The target was a DUF4377 domain-containing protein from Bacteroidota.

Target sequence: MKKMKTILKGAFPVLALAVLTQCTTTPKTTSGDQKTFIVGPQTADCTGVAPMKCLQVKENASENWTNFYSNIEGFTYEPGYEYVLQVKTEKIANPPADGSSIKYTLIKQISKTKK

Starting nanobody, numbered sequentially along its chain: QVQLVESGGGLVQAGGSLRLSCAASGFVFSAYQMGWYRQAPGKQRELVAAIDENGNTLYADFVKGRFTISRGNAKNTVYLQMNSLSVEDTAVYYCATFHQEGPGSEPKHYWGQGTQVTVSS

Backbone model:
């Protein structure tokens, strides 16, 4: 009885892999355009062009929270949670001295922890 | 490089209207806040209006219904429609944006050269 269940479970994972063939195209992940963000459970008052609310972000657990003025496309922020996000960064081609335009896109929400 | 070029200023009689435009280049326009500031002679530069990347607007108290900020993301242009102008609105009007290179970076502001608005009584 255990042998048949094990064999059937083995066959099901193989069939499940066949169902997952639609996901076989490997998305490339270039280390140069991907970052991990830790997002804090509260926003802070900050000033961009005008007064606004800034996400509190750090790239390492050992760092202090800092104001993050940009939008992360695909991310829905809910106060009261600490997030760990994998984000894509895309720099728009422009003169090196200016290097100012970065688009942030959510790749994966690694965790969402109530605080 | 970031460039902001204002136009549409000029001389107008009190009660009149002007529309300011700011053509932007050198950055991803749709991803950033845009704003209008003004500076009258002998005064500090002050916020007039701002518009965020989602189209939400903020106006200084003195504007109250007279001015409208808008953005045309397809044209990389921010606008300020100014109605019911008074002498107190005489100033140089500046287009502005605000960038941060990443978390923990000191944010940077960018200004245009300004366009003069003169309201005669």

All structures and effects on binding described here were computed rather than measured.

## Round 1: Q33W and A50W

In the binder's CDR1, Q33 lay against target V49 and hydrogen-bonded to its backbone, while A50 in CDR2 grazed target V49 and A50. Changing both to tryptophan was predicted to be severely damaging. No reliable complex emerged. Crowding was a likely cause, though neither edit could be blamed individually.

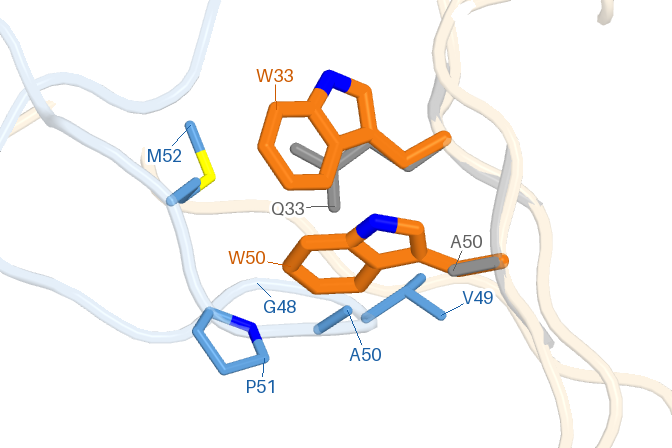
Q33W and A50W overlaid on the starting pose, with old side chains gray, new ones orange and target G48 to M52 blue. Only one of the repeated predictions is pictured each time, with dashes for its possible hydrogen bonds; the description keeps to bonds found in a majority of the models.

## Round 2: G35L

The starting design remained the template, the best design so far. G35L added a side chain in CDR1 where glycine had only brushed target V49. The edit was predicted to be highly damaging, leaving the binding pose uncertain. Glycine probably left room that V49 needed.

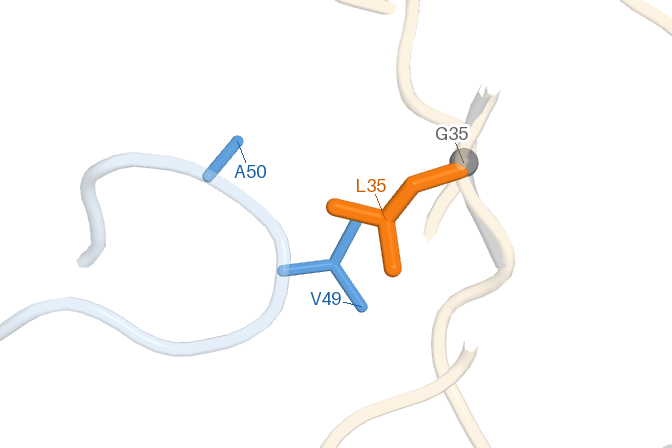
G35L overlaid on the template pose near target V49 and A50.

## Round 3: E101V

In CDR3, E101 hydrogen-bonded to the backbone of target S100 and, through its own backbone, to target Y104. Valine was predicted to be tolerated, but without a gain it was not kept. It rested against S100 and preserved the Y104 bond, suggesting that the carboxylate was dispensable.

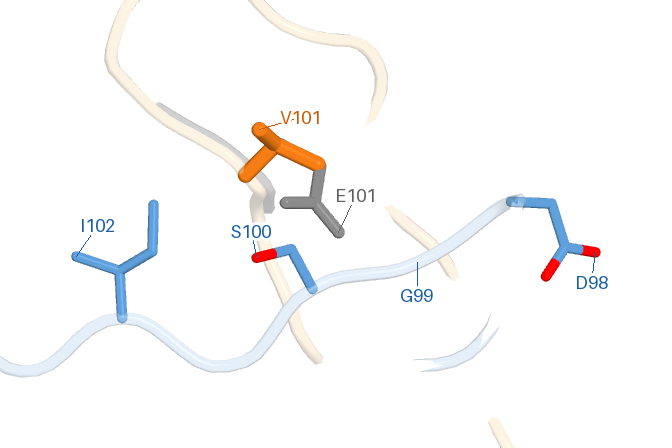
E101V beside target D98, G99, S100 and I102.

## Round 4: P107A

P107A removed a CDR3 proline ring that leaned on target Y69. This was predicted to be tolerated, and the template stood. Alanine made no lasting target contact, so the ring's packing apparently contributed little.

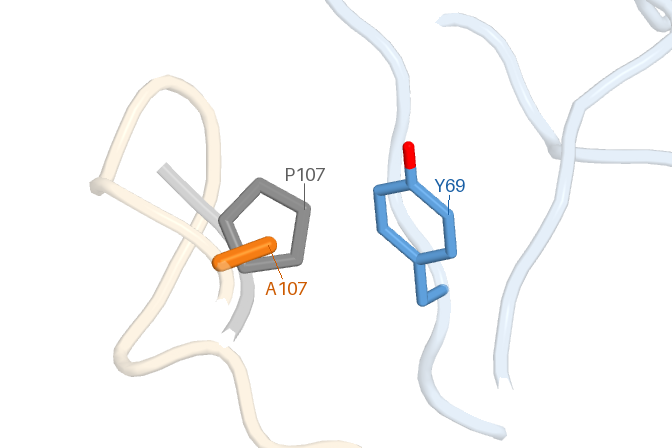
P107A beside target Y69.

## Round 5: Q33F

Q33F exchanged the glutamine that touched and hydrogen-bonded to target V49 for an aromatic ring. The change was predicted to be strongly damaging, and the binder could not be placed with confidence. The rigid ring was probably too bulky for this site.

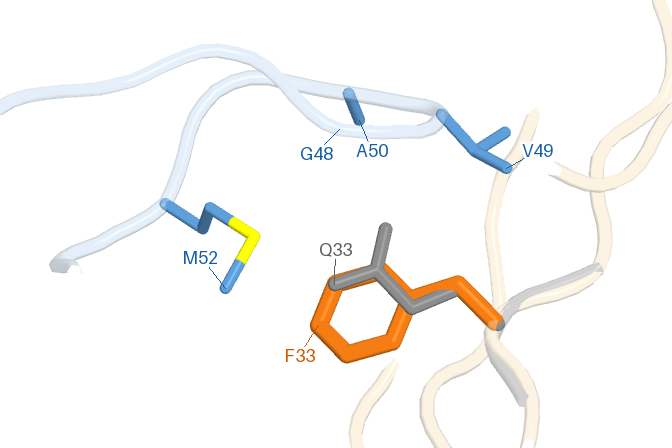
Q33F overlaid on the template pose near target G48, V49, A50 and M52.

## Round 6: Q33N

Q33N shortened the same V49-contacting side chain while keeping its amide. It was predicted to be tolerated, and the template retained glutamine. Asparagine still touched target V49 but lost the hydrogen bond. Losing that bond was therefore unlikely to explain the phenylalanine result, which pointed instead to shape.

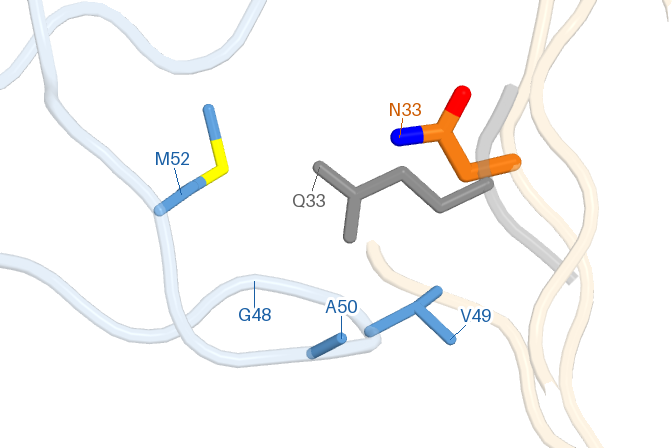
Q33N beside target G48, V49, A50 and M52.

## Round 7: G35F and E101T

G35F enlarged the glycine next to target V49, and E101T replaced the glutamate bonded to target S100 and Y104. The pair was predicted to be very damaging and gave no dependable pose. The earlier results with G35L and E101V made bulk at position 35 the likelier cause.

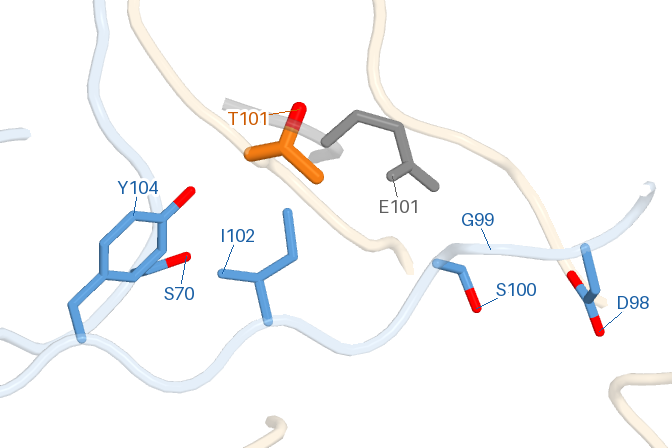
E101T overlaid on the template pose near target S70, D98, G99, S100, I102 and Y104.

## Round 8: E53V and L58Q

Both edits fell in CDR2, where E53 skimmed target N71 and L58 skimmed target A50 and P51. Together they were predicted to be advantageous, and both entered the template.

V53 had no stable partner, but Q58 hydrogen-bonded to the backbone of target P51, which a leucine side chain cannot do. Binder Q33 gained packing and a hydrogen bond with target A50, Y32 moved from target S100 and S101 to S70, and F98 lost target V49. Better bonding to the target backbone plausibly helped, although neither edit was tested alone.

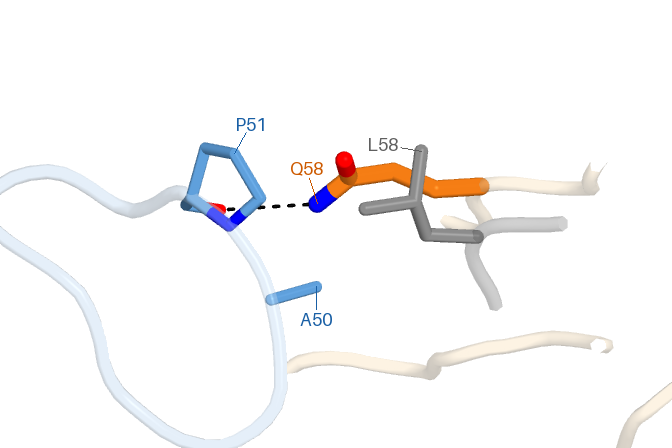
L58Q beside target A50 and P51.

## Round 9: Q33V and H99S

Binder Q33 now touched target V49 and A50 and bonded to their backbones, while H99 in CDR3 lay against target G99 and S100, bonding to the latter's backbone. Combining Q33V with H99S was predicted to be severely damaging. V33 kept only its packing with V49, and S99 had no persistent contact. The lost hydrogen bonds may have mattered, but each edit's share was unknown.

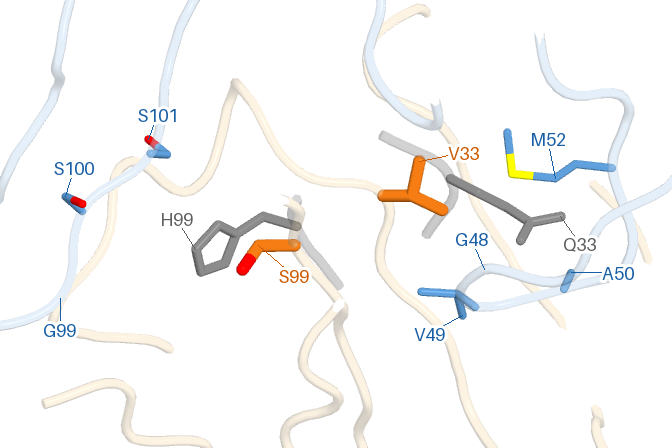
Q33V and H99S with target G48 to A50, M52 and G99 to S101.

## Round 10: G26R and Y32N

In CDR1, G26 had no regular target contact, whereas Y32 rested on target Y69 and S70. Introducing G26R and Y32N was predicted to be damaging. Arginine scarcely reached target S101, and asparagine held no contact. Loss of aromatic packing was a reasonable explanation, though the arginine could also have contributed.

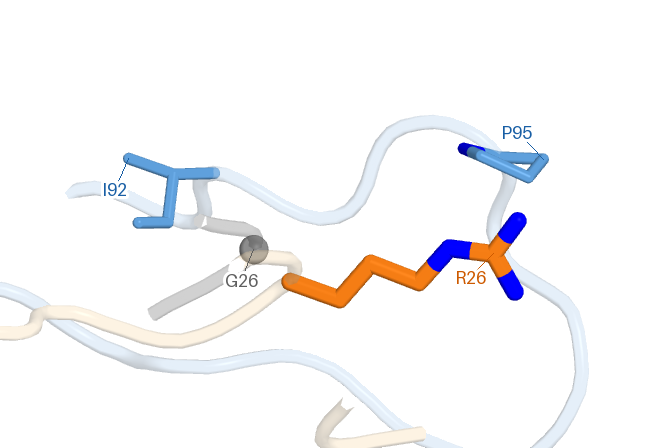
G26R near target I92 and P95.

## Round 11: Q100F

In CDR3, Q100 sat against target Y69 and hydrogen-bonded to the backbones of target N67 and Y69. Phenylalanine was predicted to be tolerated and was not carried forward. Its ring met target F68 and Y69, while binder E101 bonded to target S100 and binder K108 formed a salt bridge with target D98. These gains may have offset the lost bonds.

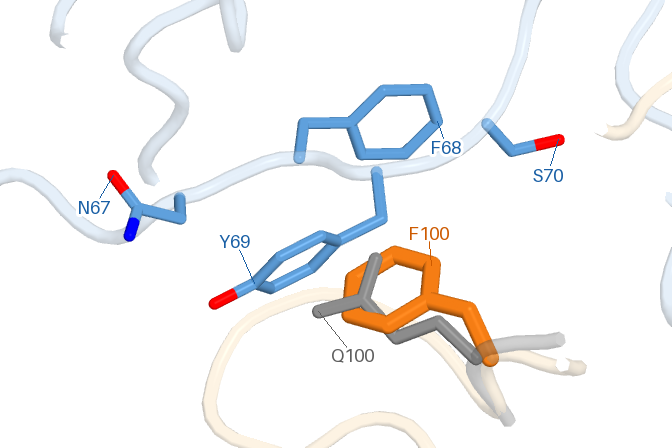
Q100F beside target N67 to S70.

## Round 12: P103T

P103T replaced a CDR3 proline nestled against target F37, V57 and F68. It was predicted to be advantageous and joined the template. Threonine kept contact with both aromatic rings and hydrogen-bonded to target E59, although the V57 contact and binder G104's backbone bond to target T66 disappeared. Its methyl and hydroxyl groups seemed to suit a hydrophobic patch with an acidic edge.

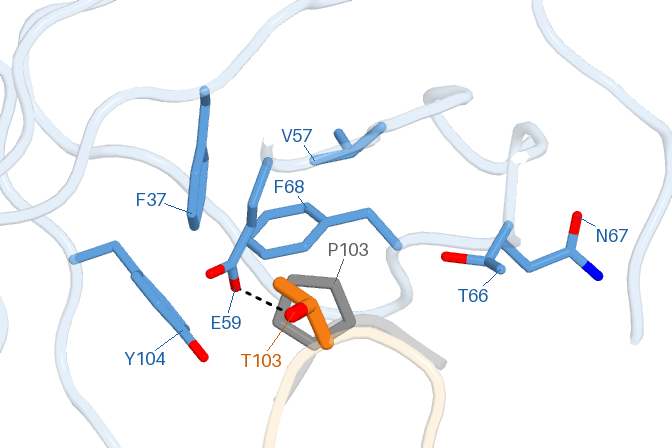
P103T among target F37, V57, E59, T66 to F68 and Y104.

## Round 13: M34E and H99K

Binder M34 lightly touched target V49, and H99 by now only grazed target S100 and S101. The charged replacements M34E and H99K were predicted to be highly damaging. Both new residues made marginal contacts, and binder Y32 shifted from target Y69 and S70 to S101. The contacts did not readily explain so large an effect. Position 34 usually faces a nanobody's core, where a charge might disturb the fold.

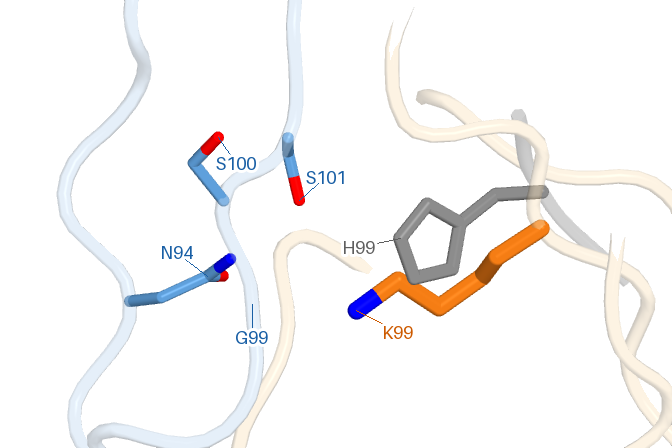
H99K near target N94 and G99 to S101.

## Round 14: A31Y

A31Y enlarged a CDR1 residue that just reached target Y69, S70 and N71. The edit was predicted to be damaging. Yet tyrosine packed against target N71, E73 and K103 and bonded to the backbone of target Y104. Neighbouring binder Y32 lost target Y69, hinting that the added contacts came at the expense of the loop's fit.

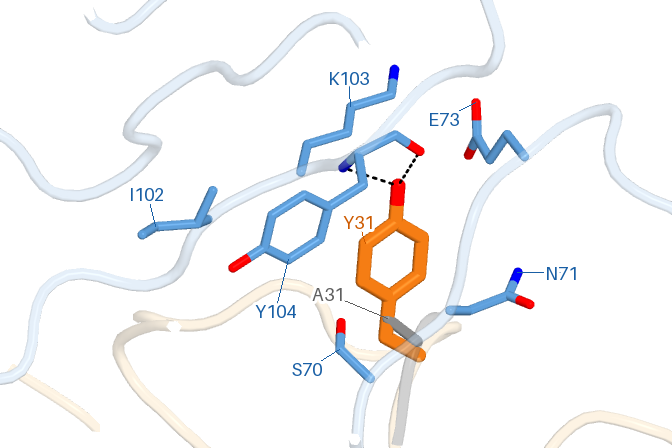
A31Y among target S70, N71, E73 and I102 to Y104.

## Round 15: H109Y

H109 in CDR3 lay against target G48. Tyrosine here was predicted to be tolerated, leaving the template unchanged. It kept that contact and bonded to the backbone of target T47, but binder Y37 and A96 lost their packing with target V49, perhaps cancelling the gain.

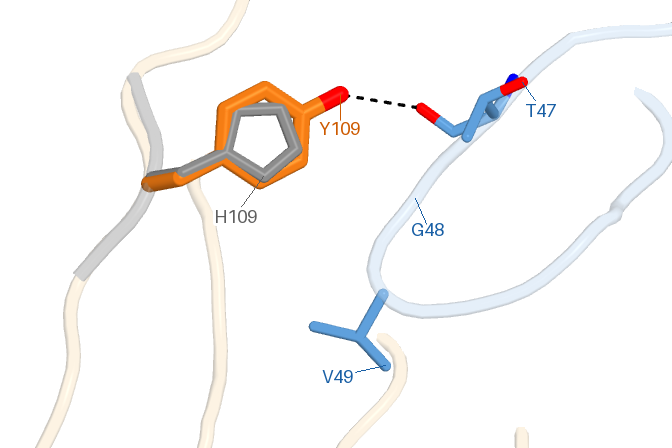
H109Y beside target T47, G48 and V49.

## Round 16: A31S and Q33V

A31S altered the alanine skirting target Y69 to N71, and Q33V again removed the amide bonded to target V49 and A50. This combination was predicted to be strongly damaging, with no trustworthy pose. Both variants containing Q33V had fared badly, suggesting that branched, nonpolar valine fitted poorly, although it was never tested alone.

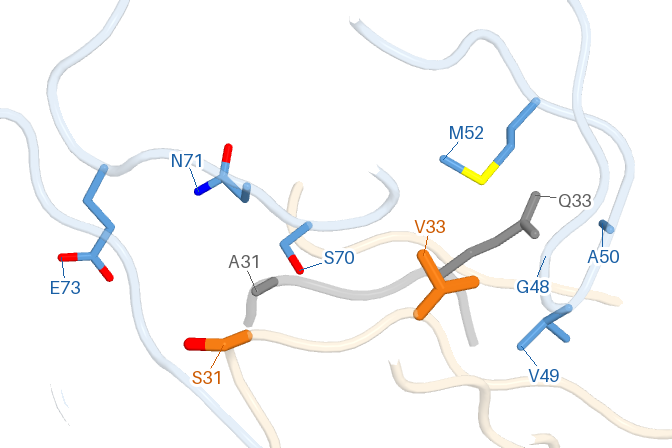
Q33V and A31S overlaid on the template pose near target G48 to A50, M52, S70, N71 and E73.

## Round 17: F98A

F98A removed a CDR3 ring that contacted target G48, M52 and Y69. It was predicted to be highly advantageous and was kept. Alanine touched only G48, and binder A96 and H109 lost some packing. However, binder Q33 now reached target M52 and bonded to the backbone of target P51, while binder H99 bonded to target S101. The ring had probably prevented its neighbours from settling closely against the target.

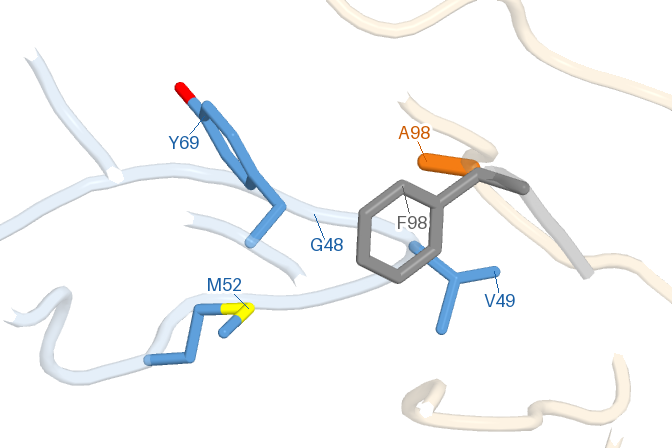
F98A beside target G48, V49, M52 and Y69.

## The final design and what the target wants

The best design carried E53V, L58Q, F98A and P103T. It ranked far above the start and had a confidently predicted interface.

Final sequence: QVQLVESGGGLVQAGGSLRLSCAASGFVFSAYQMGWYRQAPGKQRELVAAIDVNGNTQYADFVKGRFTISRGNAKNTVYLQMNSLSVEDTAVYYCATAHQEGTGSEPKHYWGQGTQVTVSS

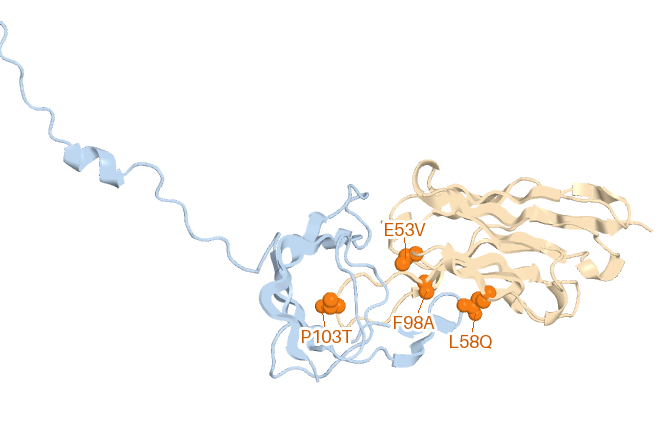
The final complex, with the target pale blue, the binder pale orange and side chains differing from the start as orange spheres.

The predictions favored polar side chains that reached the target backbone from V49 to P51: binder Q33, framework Y37 and Q58, the last introduced together with V53. They also favored small residues nearby, with glycine at binder position 35 and alanine at 98.

Elsewhere, threonine was preferred to proline at binder position 103, where it met target F37, F68 and E59. Binder Y32 and Q100 engaged the region around target Y69, while V28 and H99 held target S101. Binder positions 100, 101, 107 and 109 each accepted a replacement without predicted benefit.

The models disfavored aromatic residues at binder position 33, bulk at 35 and tyrosine at 31. Paired edits argued less directly against Q33V, a charge at 34 and replacing Y32 or H99. Overall, the predictions favored a close, uncrowded fit with well-placed hydrogen bonds over simply adding contacts with larger side chains.